# Side-chain chemistry at a nanobody interface with a DUF4926 protein

The site considered here, on a DUF4926 domain-containing protein from Xanthomonadaceae, poses a problem of mixed chemistry. Its strands expose nonpolar side chains, while the neighbouring loops and helical residues carry charges and polar groups. A binder must cover the first kind of surface without leaving the second short of partners. Every structure and binding effect described below is a computed prediction, with no measurement behind it.

Target sequence: MSAIRELDVVRVISLEGMRCGLEERYARAPRIGDIAAVVMLLRAPKHADGYLCECVAEDGATCWLATFPRGSIEAVVATP

Starting nanobody: QVQLVESGGGLVRTGGSLRLSCAASGSSSKNYMFKWYRQAPGLQREWIATILTADRISYASSVEGRFTGSRENEETVYLYLNNLEPEDTAVYYCEVTDLFTMEVYWGQGTQVTVSS

Predicted complex (target, then binder):
């Protein structure tokens, strides 16, 4: 199974375990089906990896910034 | 229960420079996103910069080119304030977000005063 890496494009498949940023500039919360880019891989002792993702609107504005567990996202652009 | 310590503020003449620092502690993960804000008397708090990584730093247009953020490590960031003007006088705040929980913490602020 391919790993998800920084700059990969992913699709949100679950909101379980999702944590959403409270930045007032963001237009909305994540929804299942959203397409996002992985901005940062998050590691912590005694925790599974987290994936900081950003969803960007067509005009370039950030829709949301949120953290997902691996099981809540899937790669859109798969590695070979 | 992240704690923040800001420092580096002070009085400086127009055209001067200062370095602000912000140190976070208390999270076992150390996955922090830092932001700098400022608030002048009678005005709303203004976002200045976001420091996600050492290489991913963004700025408000009002300070771009004059202020530079940097990240020393997972727990410490700086804001270099250059070519300061009296209009930059404000209390400068550090905000940290624990990226695993998305819980947000604020420092108590550090005063920057720019004299003509």
């Amino acid at each position: 199974m391919s790993a998800i890496r920084e700059l990969d494009v992913v699709r949100v498949i679950s909101l379980e375990g999702m944590r959403c940023g409270l930045e007032e500039r963001y237009a909305r919360a994540p929804r299942i089906g959203d397409i996002a880019a992985v901005v940062m891989l998050l590691r912590a002792p005694k925790h599974a990896d987290g994936y900081l993702c950003e969803c960007v609107a067509e005009d370039g504005a950030t829709c949301w910034l949120a953290t997902f567990p691996r099981g809540s996202i899937e790669a859109v652009v798969a590695t070979p | 229960q992240v704690q923040l310590v800001e420092s580096g503020g002070g009085l400086v003449r127009t055209g001067g420079s200062l370095r602000l620092s912000c140190a976070a502690s208390g999270s076992s993960s150390k996955n922090y996103m830092f932001k700098w804000y400022r608030q002048a008397p009678g005005l709303q708090r203004e976002w200045i910069a976001t420091i996600l990584t050492a290489d991913r730093i963004s700025y408000a247009s009002s300070v771009e080119g004059r202020f530079t953020g940097s990240r020393e490590n997972e727990e410490t960031v700086y804001l270099y304030l250059n070519n300061l003007e009296p209009e930059d006088t404000a209390v400068y705040y550090c905000e940290v977000t624990d990226l695993f929980t998305m819980e947000v913490y604020w420092g108590q602020g550090t005063q920057v005063t720019v004299s003509s």

Residues are numbered sequentially along each chain, without an antibody numbering scheme. Initially, the nanobody's CDR1 meets target L42, R43 and L65, its CDR2 meets E6, V39 and M40, and its CDR3 spans the strands and loops from R19 to T67. Each step edits the template, meaning the best design so far, and is judged against it. Edited positions always belong to the binder.

## 1. Position 99

Changing L to F at position 99 gives a large loss of predicted affinity, and the template is kept. In CDR3, L99 rests against target M40, L42 and L52, while its backbone hydrogen-bonds to T67. The variant cannot be placed reliably on the target. Phenylalanine is also nonpolar, so its larger, flat ring is the likely difficulty.

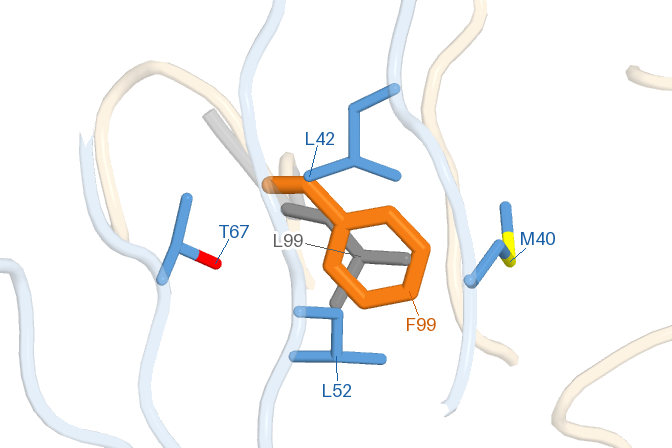
L to F at position 99, overlaid on the template's pose near target M40, L42, L52 and T67, with the old side chain gray, the new one orange and target residues blue. These views use one predicted model apiece and draw its polar contacts as dashes; a bond that most other predictions lack is treated as absent in the text.

## 2. Position 56

Next to the template, the variant with R to Y at position 56 is predicted to bind worse, and it is dropped. R56, in CDR2, forms a salt bridge with target E6 and a hydrogen bond to the V39 backbone. The tyrosine variant has no dependable binding geometry. A stiff, neutral ring probably cannot replace a flexible, positively charged donor here.

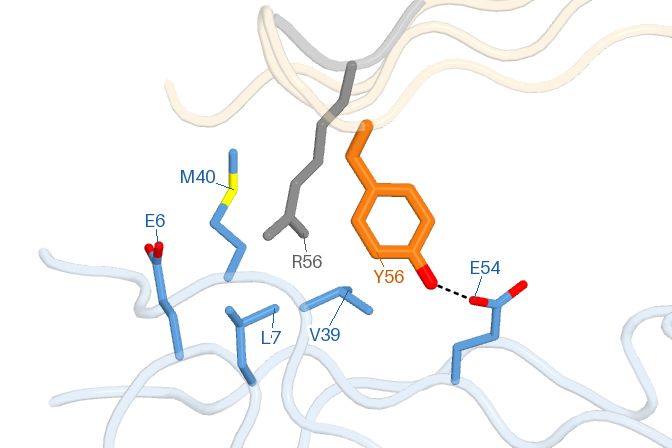
R to Y at position 56, with target E6, V39 and M40.

## 3. Position 31

With N to L at position 31, predicted binding improves, and this variant becomes the template. N31, in CDR1, touches target L42 and hydrogen-bonds to the R43 backbone. Leucine gives up that bond but keeps the L42 contact, and binder M102 gains contact with target T67. A nonpolar neighbour for L42 appears to be worth more than the exposed hydrogen bond.

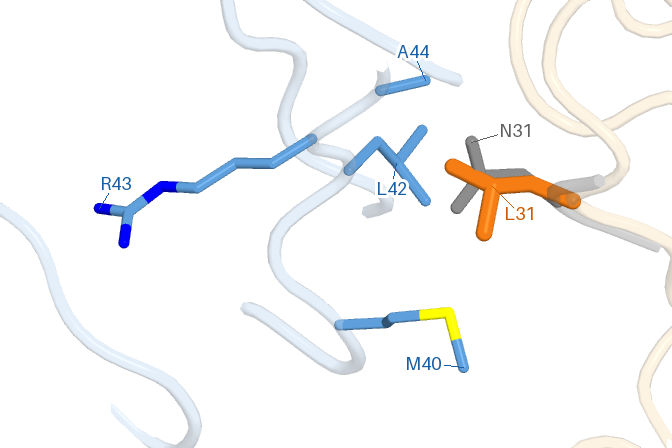
N to L at position 31, with target L42 and R43.

## 4. Position 100

The predicted affinity for F to Q at position 100 falls far behind the template's, so phenylalanine stays. This CDR3 ring lies against target L42, R43, A44 and H47. With glutamine, no trustworthy complex emerges, plausibly because a flexible amide lacks the broad nonpolar face that covers this loop.

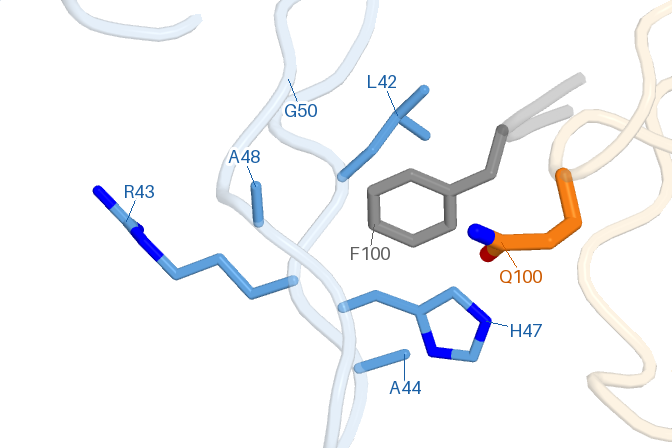
F to Q at position 100, with target L42, R43, A44 and H47.

## 5. Positions 28, 55, 56 and 98

For S to D at position 28, D to E at 55, R to K at 56 and D to E at 98 together, binding is expected to rise, and all four enter the template. In CDR1, D28 hydrogen-bonds to target H47, as serine did. Positions 55 in CDR2 and 98 in CDR3 make no lasting target contact before or after. K56 keeps the bond to the V39 backbone but loses the E6 salt bridge, which therefore seems dispensable. These contacts do not explain the gain, and no single edit can be credited.

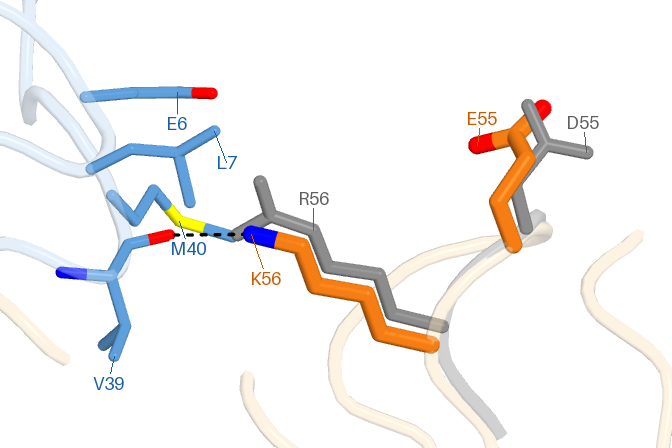
R to K at position 56 and D to E at 55, with target E6, V39 and M40.

## 6. Positions 56, 99, 101 and 103

Combining K to R at position 56, L to I at 99, T to P at 101 and E to D at 103 causes a large predicted loss, and none is kept. In the template, K56 bonds to target V39, L99 meets L42, L52 and T67, T101 grazes R19, and E103 has no stable partner. The variant's placement is uncertain. Isoleucine branches closer to the backbone and proline restricts it, so either might distort CDR3, but their effects cannot be separated.

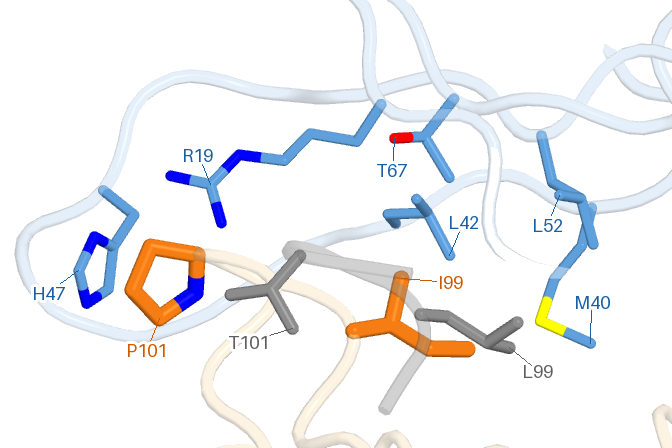
L to I at position 99 and T to P at 101, with target R19, L42, L52 and T67.

## 7. Positions 56, 95, 99 and 101

Relative to the template, a variant with K to R at position 56, E to K at 95, L to Y at 99 and T to L at 101 is predicted to bind far worse, and it is discarded. Some changes look helpful: K95 replaces a like-charge approach to target E23 with salt bridges to E23 and E24, and binder K35 pairs with E24.

However, R56 touches target V39 without hydrogen-bonding to it. Y99 contacts M40, L42 and L52 but loses the backbone bond to T67, and binder L52 leaves target M40. L101, like threonine, only brushes R19. The new charge pairs apparently cannot offset these losses, though no one edit can be blamed.

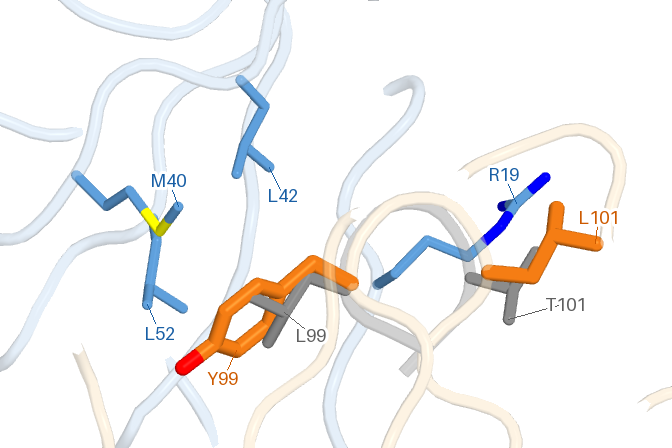
L to Y at position 99 and T to L at 101, with target R19, M40, L42 and L52.

## 8. Position 99

With L to S at position 99, predicted binding is severely impaired, and leucine is retained. Serine still touches target L42 but loses target L52 and the bond to T67. Elsewhere, binder L52 trades target M40 for L65, binder M33 reaches target L52, and K56 exchanges its V39 bond for a salt bridge with E54. A small polar residue seems unable to fill the space and hold the surrounding contacts in register.

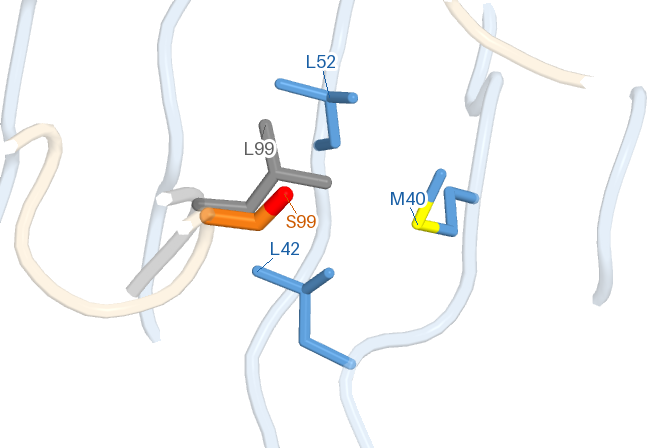
L to S at position 99, with target M40, L42 and L52.

## 9. Position 100

Set against the template, G in place of F at position 100 comes out far behind in predicted affinity and is not adopted. The ring's contacts with target L42, A44 and H47 give way to an unresolved binding mode. Glycine removes the side chain and loosens the loop, so this result, like that for glutamine, suggests a need for the ring's surface.

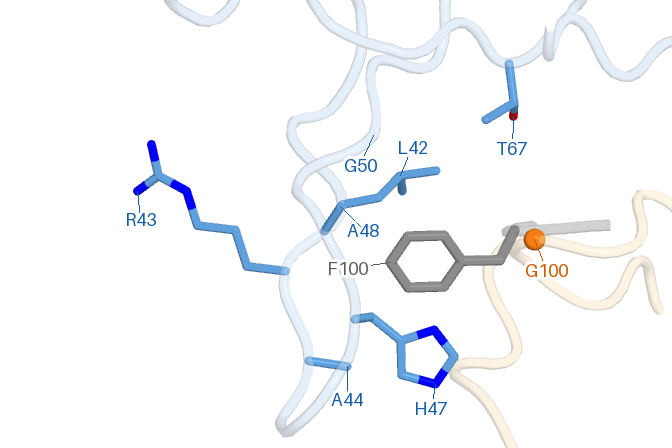
F to G at position 100, overlaid on the template's pose near target L42, A44 and H47.

## 10. Position 52

For L to H at position 52, binding is expected to fall sharply, and the template stands. Binder L52, in CDR2, sits against target M40 and the target's own L52. The histidine variant finds no convincing placement. Its polar ring probably suits these nonpolar neighbours poorly in both shape and chemistry.

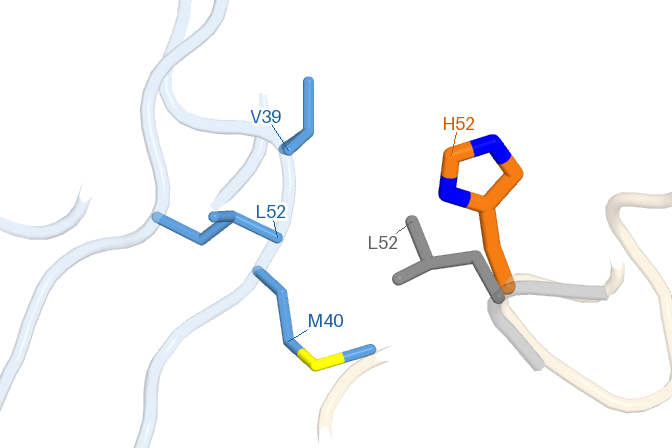
L to H at position 52, overlaid on the template's pose near target V39, M40 and L52.

## 11. Position 52

Changing L to E at position 52 brings a large loss of predicted affinity and is set aside. Where leucine meets target M40 and L52, glutamate yields no reliable complex. Burying a carboxylate would strip away its water without supplying a partner. Together with histidine, this points to a preference for a nonpolar side chain.

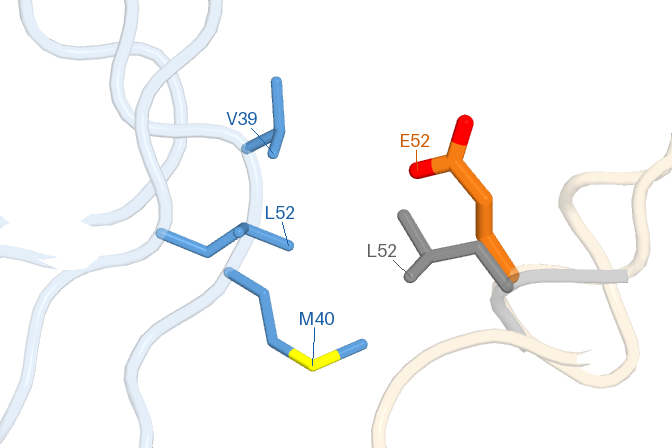
L to E at position 52, overlaid on the template's pose near target V39, M40 and L52.

## 12. Position 99

Compared with the template, the variant with L to R at position 99 is predicted to bind much more weakly, so leucine remains. Its contacts with target L42, L52 and T67 have no dependable counterpart in the variant. Arginine brings length and charge to a nonpolar patch. The substitutions here collectively suggest that both leucine's shape and its hydrophobicity matter.

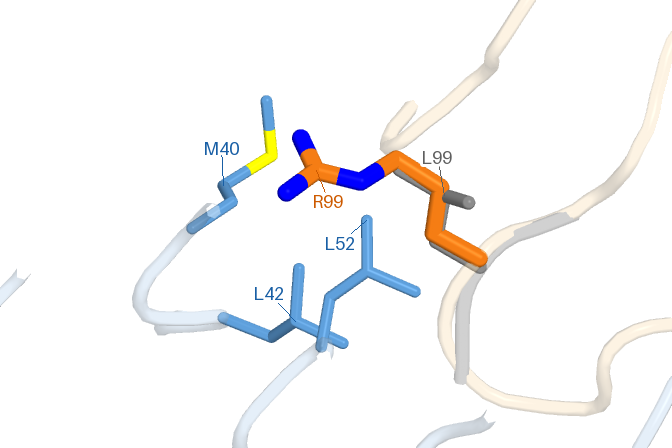
L to R at position 99, overlaid on the template's pose near target M40, L42 and L52.

## 13. Positions 28, 29, 103 and 104

With D to S at position 28, S to R at 29, E to L at 103 and V to I at 104, predicted binding is heavily impaired, and the set is dropped. In the template, D28 bonds to target H47 and S29 lightly touches A44 and H47, while the CDR3 positions 103 and 104 lack persistent contacts. The variant cannot be positioned with confidence. Arginine might crowd the H47 loop, but the cause is unresolved.

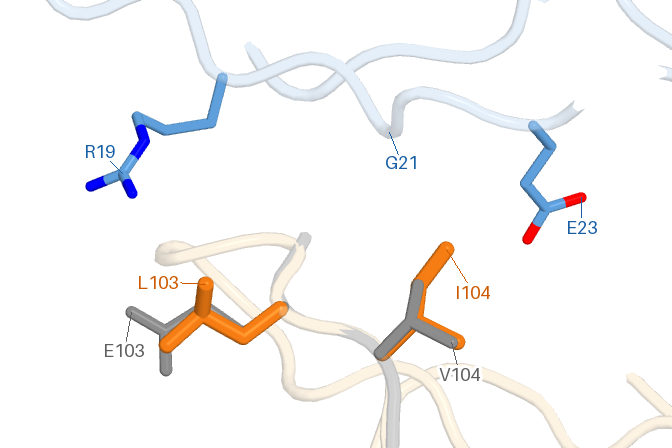
V to I at position 104 and E to L at 103, overlaid on the template's pose near target R19, G21 and E23.

## 14. Position 58

The predicted affinity for S to T at position 58 comes out about even with the template's, and serine is kept. Neither residue at this CDR2 position engages the target steadily, so the added methyl group presumably has little to act on.

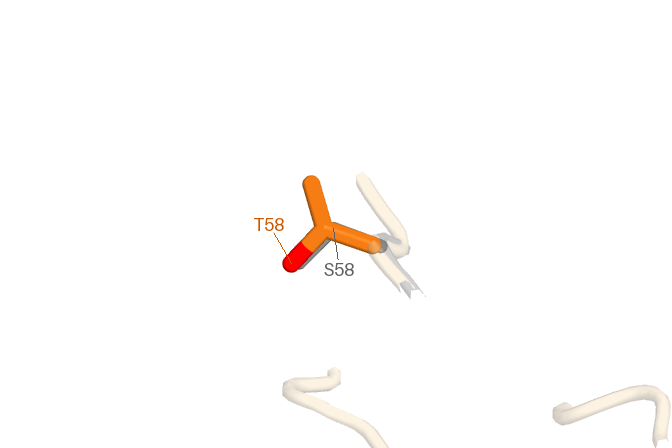
S to T at position 58, with no target residue close enough to be drawn.

## 15. Position 101

For T to Y at position 101, binding is expected to drop steeply, and the edit is not retained. Threonine only skims target R19, whereas tyrosine presses against R19 and H47, and the binder shifts on the target. The bulky ring may gain its contacts at the expense of the overall fit.

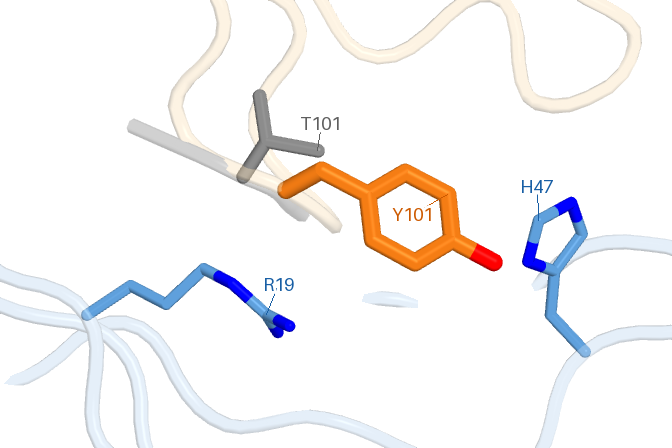
T to Y at position 101, with target R19 and H47.

## 16. Position 100

Changing F to W at position 100 gives a loss of predicted affinity, and phenylalanine stays. Tryptophan keeps target L42 and H47 but exchanges A44 for A48. The loss is milder than with glutamine or glycine, suggesting that an aromatic face suits this loop and that the smaller ring fits better.

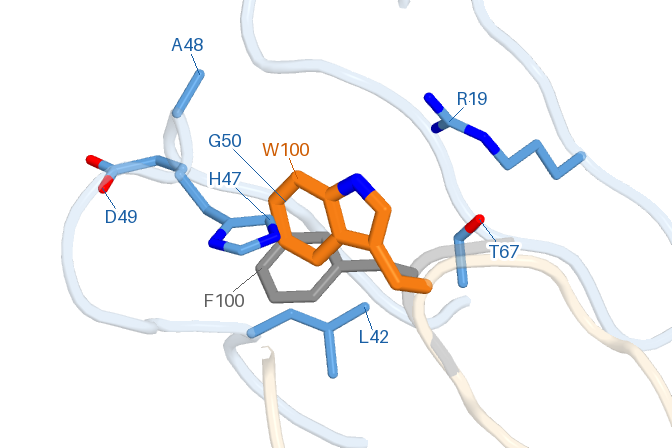
F to W at position 100, with target L42, H47 and A48.

## 17. Position 104

Next to the template, the variant with V to G at position 104 is predicted to bind better, and it becomes the template. Neither residue holds a steady target contact. However, binder M33 now touches target E24, while binder K35 gains a salt bridge with E24 and a hydrogen bond to the E23 backbone, and no longer lies near the like-charged R25. The effect seems indirect: glycine may free space or backbone motion that lets the binder settle against these glutamates.

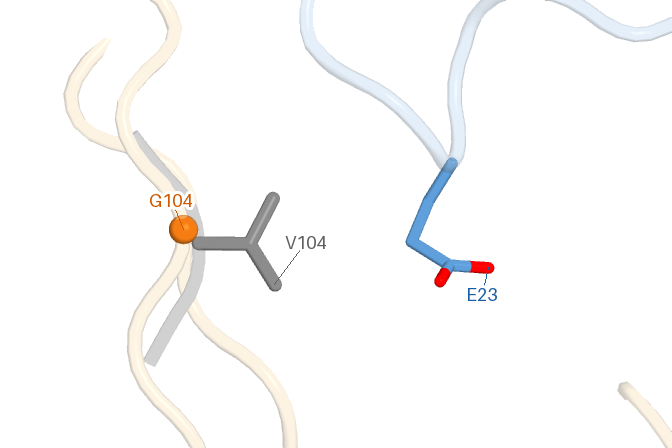
V to G at position 104, with target E23.

## What the target asks of a binder

The best design carries D28, L31, E55, K56, E98 and G104. It is predicted to bind far better than the starting nanobody, with a confidently modelled interface.

Final nanobody: QVQLVESGGGLVRTGGSLRLSCAASGSDSKLYMFKWYRQAPGLQREWIATILTAEKISYASSVEGRFTGSRENEETVYLYLNNLEPEDTAVYYCEVTELFTMEGYWGQGTQVTVSS

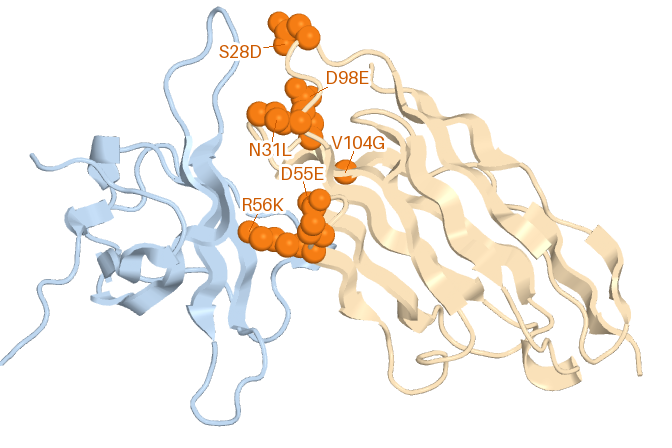
The final complex, with the target pale blue, the binder pale orange and side chains that differ from the start as orange spheres.

The predictions favor a closely fitted nonpolar centre. Leucines at binder positions 52 and 99 cover target M40 and L52, with L99 also meeting L42 and bonding through its backbone to T67. Leucine at 31 adds to the cover of L42, and phenylalanine at 100 lies along L42, R43, A44 and H47. Binder M33 and M102 extend the interface toward target L65 and R19, although neither was varied.

At the edges, the predictions favor a flexible, positive donor at 56 for the target's V39 backbone, and glycine at 104, which accompanies the pairing of binder K35 with target E24. Binder E95 remains near the like-charged E24, and reversing its charge was never tested alone. The changes to avoid are polar or charged residues at 52 and 99, aromatic rings at 56, 99 and 101, and either removing or enlarging the ring at 100. Added contacts are no guarantee of better predicted binding when the central fit is disturbed.